Nanobody variants against tetracenomycin polyketide synthesis protein TcmI

The target was TcmI from Streptomyces, with the sequence: MMNMRSMVTVSKMDHNSIPEVSKLFTEFDSTEIPNLIGLCRRQLFVHDDVQIHLYDFAEQADQSALAKVKGDPRMARLSMDLKPFVAPYDPETWNSPADSAAFCFYDWQDEPIENAGRTDTTVTVTRMDQASIPAVTSIFRESDSTESPRSMGTRRRQLFAYRDLCIHIQDHDGSDGADIAQKAASDIWFGKVVRDLPELADQKPTTDGHASRFYGWVAP

Starting nanobody (both chains numbered sequentially): QVQLQESGGGLVQAGGSLRLSCTTSGRIPSNYVLSWFRQAPGEEREFVGAISWSGDLTDYADSVKGRFTISRDNAKNTFYLQMNSLKTEDTAVYYCAAIKVDISPAGFSKDYWGQGTQVTVSS

This is the structural model for those sequences.
């Protein structure tokens, strides 16, 4: 039984770039590099011009393997090949890859996820003032302490903040749950936030706040 | 602050050989990859090849595999592009670069570039 540690990066990408970006990651993920860095799953989502890159790592790090990957030319080639398609979310403040990383402010899990390939992930993106993080956290902590997430099939909920964005990531039971749970989770999440945080009433996450997955890879 | 300078460009006949050098003015951190690129007139900049900071790993464009070799000399803060069996299609301005690498490829990291050196391959 393995716990996964997630990382999220946020970038800008045109929808027209989906085929090229997908091809680049398909080729890269066919190498040994993802296994050497402990990557269990990679998923790419897009909403409007915002790209959400979700990495799921094994908790255990292999320090000798990580050292060998550091500086691998194939990683530099991937970085350069992506330049025509992917840009910083906020170019004026971006200085390094760390500046694309979202901050995880809430992470709830019903049970350890046994196999990353057995769950479906949904992502919702909405606007959020980061001053609201404590209140949003309290709402979800209270709700997730009940049977509500289990009745909706939610196995894990993560909330990330990046600039003016809240990125809501849910892992659901089974492959068929993504579409059903996505709609239900969006409606429930929006209803809870609007009902319990009136100052967010003008920041509605509509059905168009759903991010579409355009690439997925799971470690064998 | 890192500065890169290419040298060794010039005129060479097809089938000939040439070695380019790239000297760095500062210590390049181990999370950078040392790379060669080229640009012919009216074309986009093209990847030629790269070598890891440690020197253990290389990668090359298909168009130069088997003909070009990248190496480095850590003691001299210099890395090289040995070009053999040159073709007229290899005529270009060659740039060295230090490309920052992270497990999270950004596609827009700040990199260091040289000014370029001309290589001309005559028939």
């Amino acid at each position: 039984m393995m716990n996964m540690r997630s990382m999220v990066t946020v970038s800008k990408m045109d929808h027209n770039s989906i085929p090229e970006v997908s091809k680049l990651f398909t080729e890269f993920d066919s190498t040994e590099i993802p296994n050497l860095i402990g990557l269990c799953r990679r998923q790419l989502f897009v909403h409007d011009d915002v790209q959400i890159h979700l990495y799921d790592f094994a908790e255990q790090a292999d320090q000798s393997a990580l050292a060998k990957v550091k500086g691998d030319p194939r990683m530099a080639r991937l970085s350069m090949d992506l330049k025509p398609f992917v840009a910083p979310y906020d170019p004026e403040t971006w200085n390094s890859p760390a500046d694309s990383a979202a901050f995880c402010f809430y992470d709830w899990q019903d049970e350890p996820i046994e196999n990353a390939g057995r769950t479906d992930t949904t992502v919702t993106v909405t606007r959020m003032d980061q001053a609201s993080i404590p209140a949003v956290t309290s709402i979800f902590r209270e709700s997730d302490s009940t049977e509500s997430p289990r009745s909706m099939g939610t196995r894990r909920r993560q909330l990330f903040a990046y600039r003016d964005l809240c990125i809501h990531i849910q892992d659901h039971d089974g492959s068929d749950g993504a579409d059903i749970a996505q709609k239900a989770a969006s409606d429930i999440w929006f209803g809870k936030v609007v009902r319990d945080l009136p100052e967010l009433a003008d920041q509605k996450p509509t059905t168009d706040g759903h991010a579409s997955r355009f690439y997925g890879w799971v470690a064998p | 602050q890192v500065q890169l300078q290419e040298s060794g460009g010039g005129l060479v006949q097809a089938g000939g050989s040439l070695r380019l050098s790239c000297t760095t003015s500062g210590r390049i951190p181990s999370n950078y990859v040392l790379s060669w690129f080229r640009q012919a007139p009216g074309e986009e900049r093209e990847f030629v090849g790269a070598i890891s900071w440690s020197g253990d790993l290389t990668d090359y464009a298909d168009s130069v595999k088997g003909r070009f070799t990248i190496s480095r000399d850590n003691a001299k803060n210099t890395f090289y592009l040995q070009m053999n069996s040159l073709k007229t299609e290899d005529t270009a301005v060659y740039y060295c670069a230090a490309i920052k690498v992270d497990i999270s490829p950004a596609g827009f990291s700040k990199d260091y570039w040289g000014q370029g050196t001309q290589v001309t391959v005559s028939s």

All structures were computer models, and effects on binding were predicted from them rather than measured.

Variant 1. V101L, in CDR3, ranked worse than the starting design, which remained the parent. Val101 had rested against target Met75 and Ala76, whereas the leucine variant could not be placed reliably. The longer side chain may have been too large for the space beside this helix.

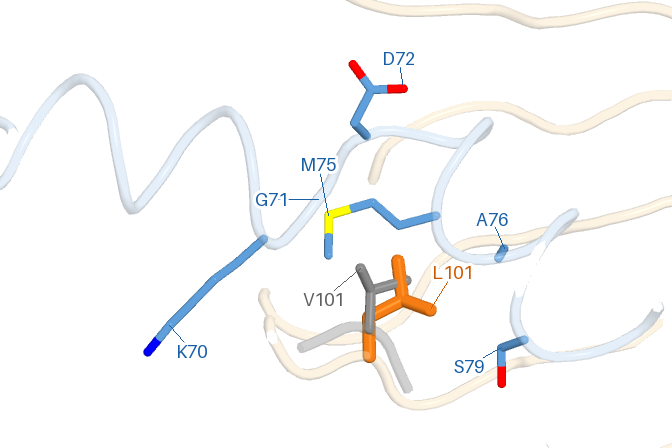
V101L, with the old side chain in gray, the new one in orange and target residues, including Met75 and Ala76, in blue. These views use one predicted model apiece and draw its polar contacts as dashes; a bond that most other predictions lack is treated as absent in the text.

Variant 2. The CDR2 replacement S52D gave a predicted loss. Ser52 had only grazed target Gly71 and Pro73, and the variant's binding mode was uncertain. A carboxylate would plausibly be costly to desolvate beside residues that offer no compensating charge.

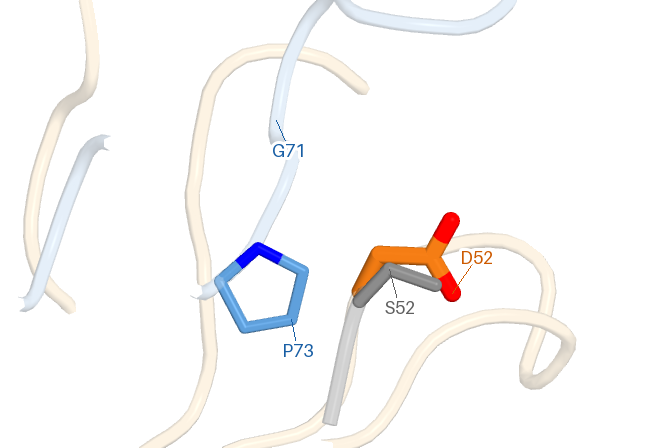
S52D with target Gly71 and Pro73.

Variant 3. With A50W, also in CDR2, predicted affinity decreased. Ala50 had made marginal contact with target Pro73. No dependable model emerged with tryptophan, suggesting that there was too little room for an indole ring.

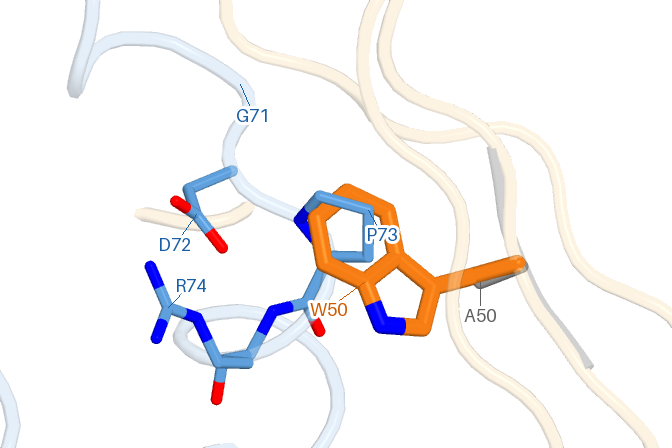
A50W laid onto the parent's pose, with target Gly71, Asp72, Pro73 and Arg74.

Variant 4. S52Y/T58L was a poorer predicted binder. Both original CDR2 residues had lightly touched target Pro73, with Ser52 also near Gly71, and the new contacts could not be assigned. Together with S52D, this hinted that position 52 suited a small residue, although T58L may have contributed.

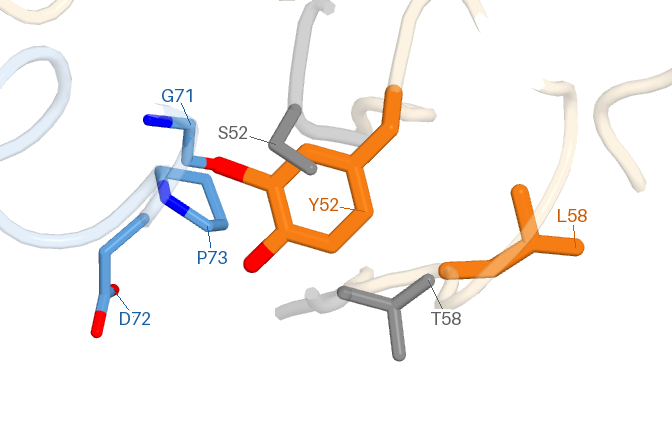
S52Y/T58L with target Gly71, Asp72 and Pro73.

Variant 5. V33Y, in CDR1, was predicted to be deleterious. Val33 had fitted against target Gly71, Pro73 and Ala76, but the tyrosine variant found no well-defined orientation. A compact side chain probably matched this close approach better than a phenol ring.

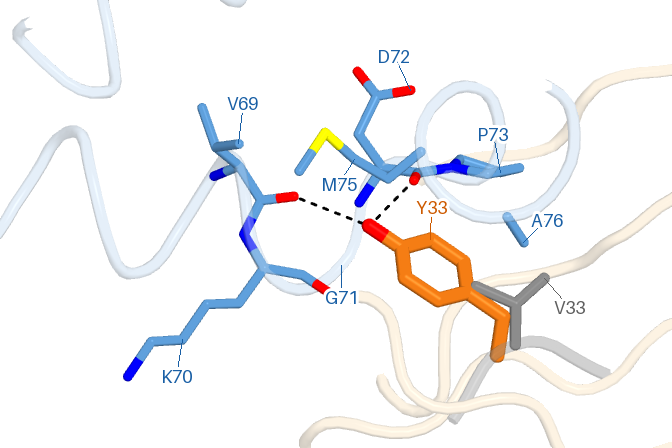
V33Y with target residues including Gly71, Pro73 and Ala76.

Variant 6. The CDR3 pair S104G/G107L was predicted to be roughly neutral and was not retained. Gly104 lacked the serine's hydrogen bond to target Tyr55, while Leu107 packed against target Ser79, Leu82 and Val86, which glycine had only brushed. Binder Ile103 and Pro105 lost their packing on Met75 and Leu78, respectively. The gains and losses may have cancelled.

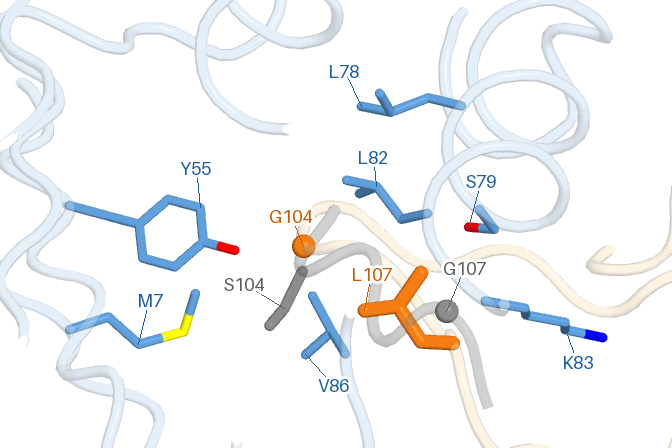
S104G/G107L with target residues including Tyr55, Ser79, Leu82 and Val86.

Variant 7. G107K ranked worse than the parent. Gly107 had lain close to target Ser79, Leu82, Lys83 and Val86, and the lysine variant gave no trustworthy complex. Since leucine had been accommodated in the preceding variant, the difficulty may have been a positive charge beside nonpolar residues and Lys83.

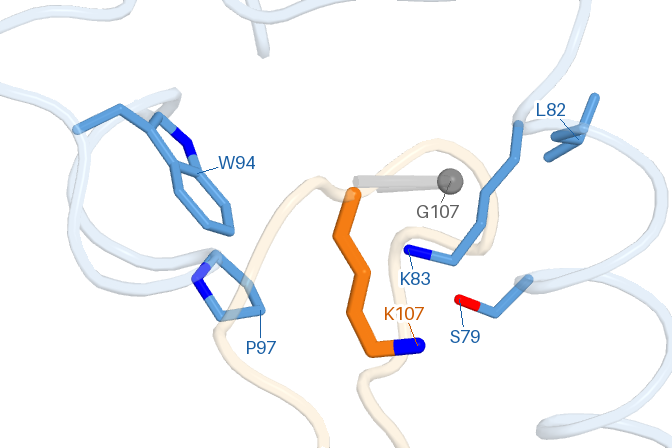
G107K laid onto the parent's pose, with target residues including Ser79, Leu82 and Lys83.

Variant 8. S104P decreased predicted affinity. Proline removed the hydroxyl at a position that had hydrogen-bonded to target Tyr55, and the resulting pose was uncertain. Because glycine had been tolerated here alongside G107L, proline's restricted backbone seemed a likelier cause than the missing bond.

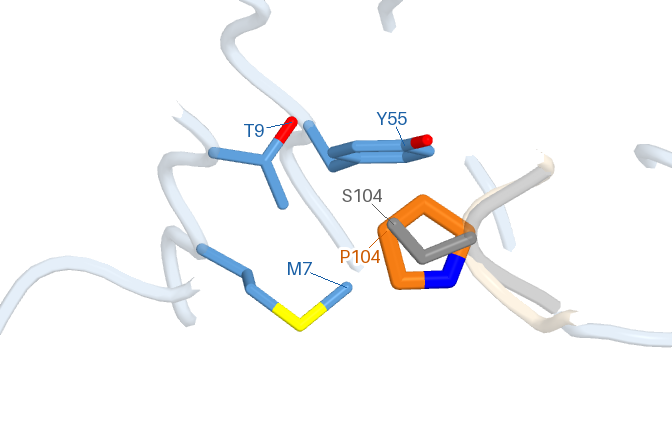
S104P with target Met7, Thr9 and Tyr55.

Variant 9. P105R/S109P, in CDR3, produced a predicted gain and became the parent. Pro105 had contacted target Phe25 and Leu78, whereas Arg105 lay against target Met7 and Ala98. At position 109, a backbone hydrogen bond to target Lys83 gave way to proline packing on the helical residues Ser79, Met80 and Lys83. Binder Ala106 also gained a backbone hydrogen bond to Tyr55. Moving the proline may have stabilized a better-fitting loop, but the two replacements were not tested separately.

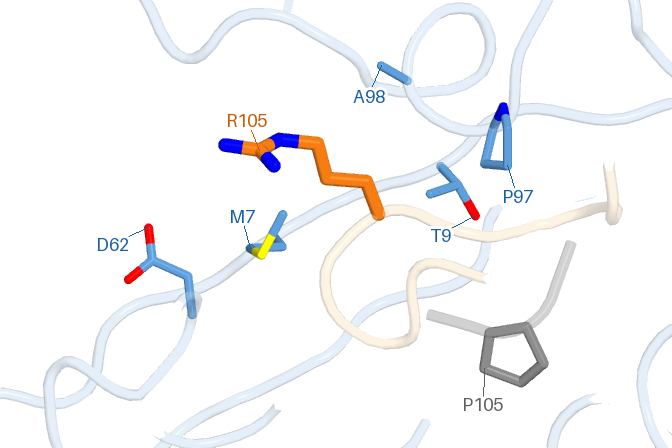
P105R, with the old binder laid onto the new pose and target residues including Met7, Pro97 and Ala98.

Variant 10. A106L increased predicted affinity and was carried forward. In place of alanine's backbone hydrogen bond to target Tyr55, leucine reached Phe25 and Leu78, the hydrophobic patch that Pro105 had once covered. Refilling this patch probably helped. The pose also shifted: binder Ile103 took up a backbone hydrogen bond to Tyr55 and packed on Met7, and Val101 met Lys70, while binder Arg105 and Lys110 lost their packing on Met7 and Trp94, respectively.

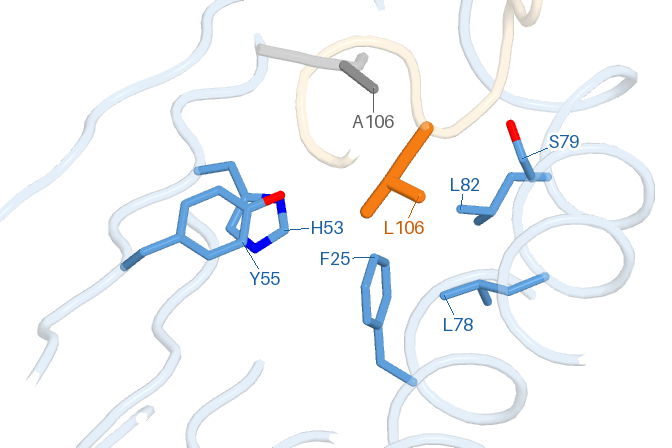
A106L, with the old binder laid onto the new pose and target residues including Phe25, Tyr55 and Leu78.

Variant 11. G107V was a poorer predicted binder. In this parent, Gly107 hydrogen-bonded through its backbone to target Ser79, whereas valine merely skimmed Ser79 and Leu82. Neighboring contacts rearranged, and binder Ile103 lost its bond to Tyr55. A β-branched side chain may have kept the loop from approaching the helix closely.

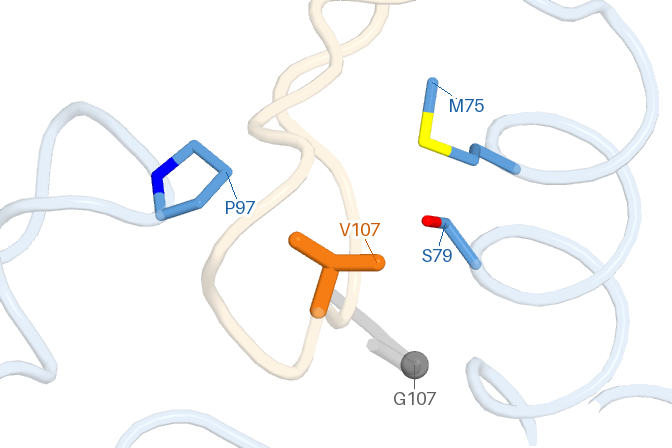
G107V, with the old binder laid onto the new pose and target Met75, Ser79 and Pro97.

Variant 12. S104F was predicted to be beneficial and was retained. Ser104 had by now been hydrogen-bonding to target Pro97 and Ser100. Phenylalanine instead packed against Met7 and Phe57 on the target's strands and Leu66 on a helix. Binder Ala50, Ser52 and Asp59 gained packing around Gly71 and Pro73, while Val101 and Ile103 lost the contacts acquired with A106L. Burial of the ring among nonpolar side chains probably outweighed the lost hydrogen bonds.

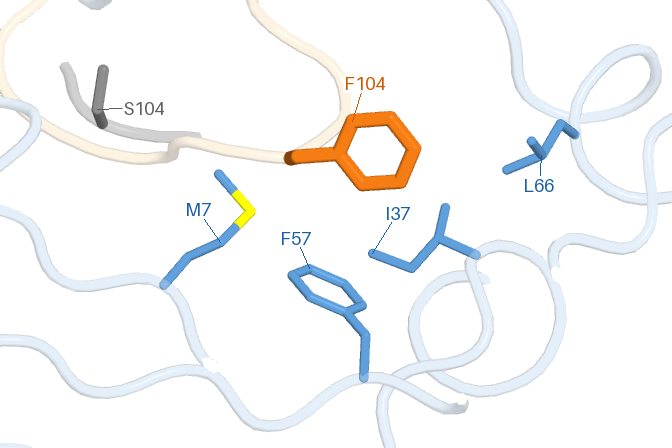
S104F, with the old binder laid onto the new pose and target Met7, Ile37, Phe57 and Leu66.

Variant 13. P29N/D111V ranked better and became the parent. Position 29, in CDR1, made no persistent target contact with either residue. In CDR3, Val111 kept the aspartate's packing on target Met80 but gave up its salt bridge to Lys83. Binder Val101 gained contact with Ser79, Ile103 met Lys70, and Phe104 formed a backbone hydrogen bond to Tyr55, while the recently added CDR2 packing disappeared. Valine may have suited the methionine better, but neither replacement could be credited alone.

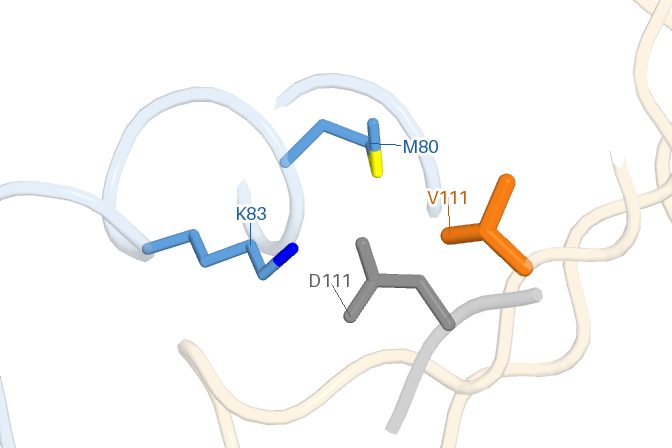
D111V with target Met80 and Lys83.

Variant 14. N31G/P109I caused a large predicted loss. Gly31 lacked the asparagine's faint contact with target Lys70, and Ile109 kept the proline's packing on Ser79 and Met80 but not on Lys83. Binder Ile99, Val101 and Phe104 lost packing on Met80, Ser79 and Tyr55, respectively. Both replacements could have loosened their loops, and their separate effects remained unknown.

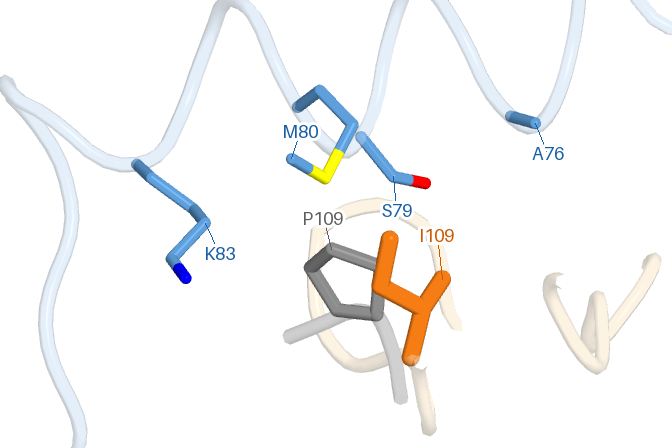
P109I with target Ala76, Ser79, Met80 and Lys83.

Variant 15. With V101H, predicted affinity decreased. Valine had nestled against target Met75, Ala76 and Ser79, whereas histidine lay against Gly71. Binder Phe104 lost its contacts with Met7 and Tyr55, although the CDR2 packing returned. As with V101L, a larger residue seemed to fit poorly against the helix.

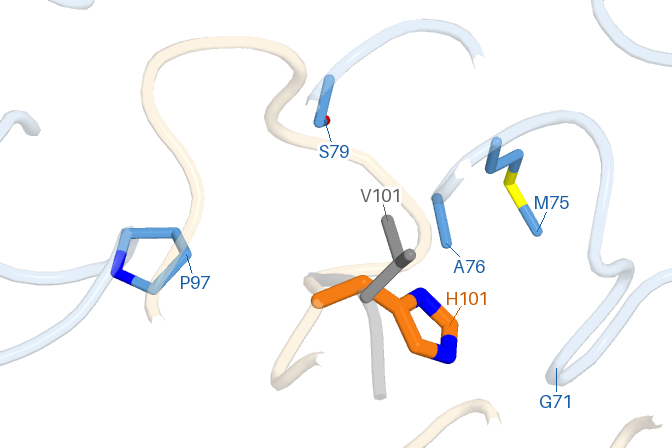
V101H with target residues including Gly71, Met75, Ala76 and Ser79.

Variant 16. F108W, in CDR3, ranked far worse. Phe108 had sat among target Ser11, Val86, Ala87, Pro88, Trp94 and Pro97. Tryptophan kept much of this packing and reached Lys83, but lost Ser11 and Pro97. Elsewhere, binder Val101 lost Met75 and Ser79, and Ile103 exchanged Lys70 for Ile37. The larger ring may have seated less deeply and displaced the loop.

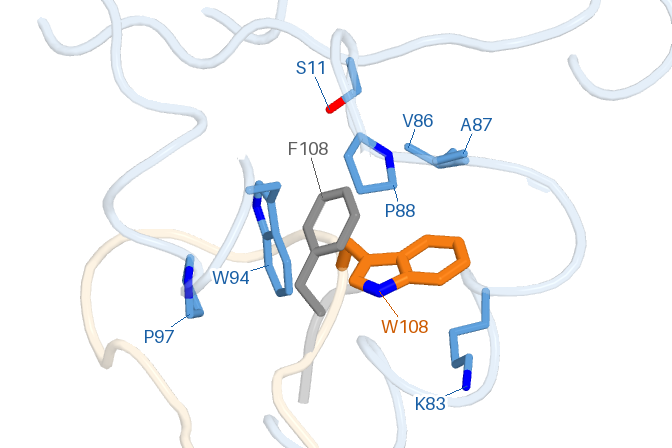
F108W with target residues including Ser11, Lys83, Val86, Trp94 and Pro97.

The best design was variant 13, which carried P29N/S104F/P105R/A106L/S109P/D111V. It ranked far better than the starting nanobody, and its interface was modelled with confidence.

Final sequence: QVQLQESGGGLVQAGGSLRLSCTTSGRINSNYVLSWFRQAPGEEREFVGAISWSGDLTDYADSVKGRFTISRDNAKNTFYLQMNSLKTEDTAVYYCAAIKVDIFRLGFPKVYWGQGTQVTVSS

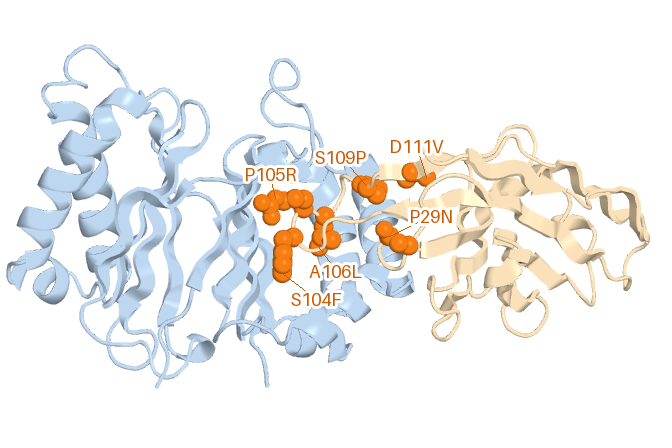
The final complex, with the target in pale blue, the binder in pale orange and side chains that differ from the start as orange spheres.

Overall, the predictions favored a largely hydrophobic CDR3 with closely matched side-chain sizes. This meant an aromatic ring at 104 against target Met7, Tyr55 and Phe57, leucine at 106 against Phe25, and phenylalanine at 108 among Val86, Pro88 and Trp94. Along the target helix from Met75 to Lys83, they favored valine at 101 and glycine at 107, whose backbone bonded to Ser79. Arg105, Pro109 and Val111 were supported only as members of paired replacements.

Around this core, binder Phe37, Ile99 and Trp113 helped cover target Met80, Val33 and Leu57 lay against Pro73, and Phe47 packed on Arg77, which formed a salt bridge with binder Asp59. Of these positions, only 33 was varied. The predictions disfavored larger residues at 33, 50, 101 and 108, aspartate and possibly tyrosine at 52, proline at 104, lysine or valine at 107, and the joint loss of Asn31 and Pro109.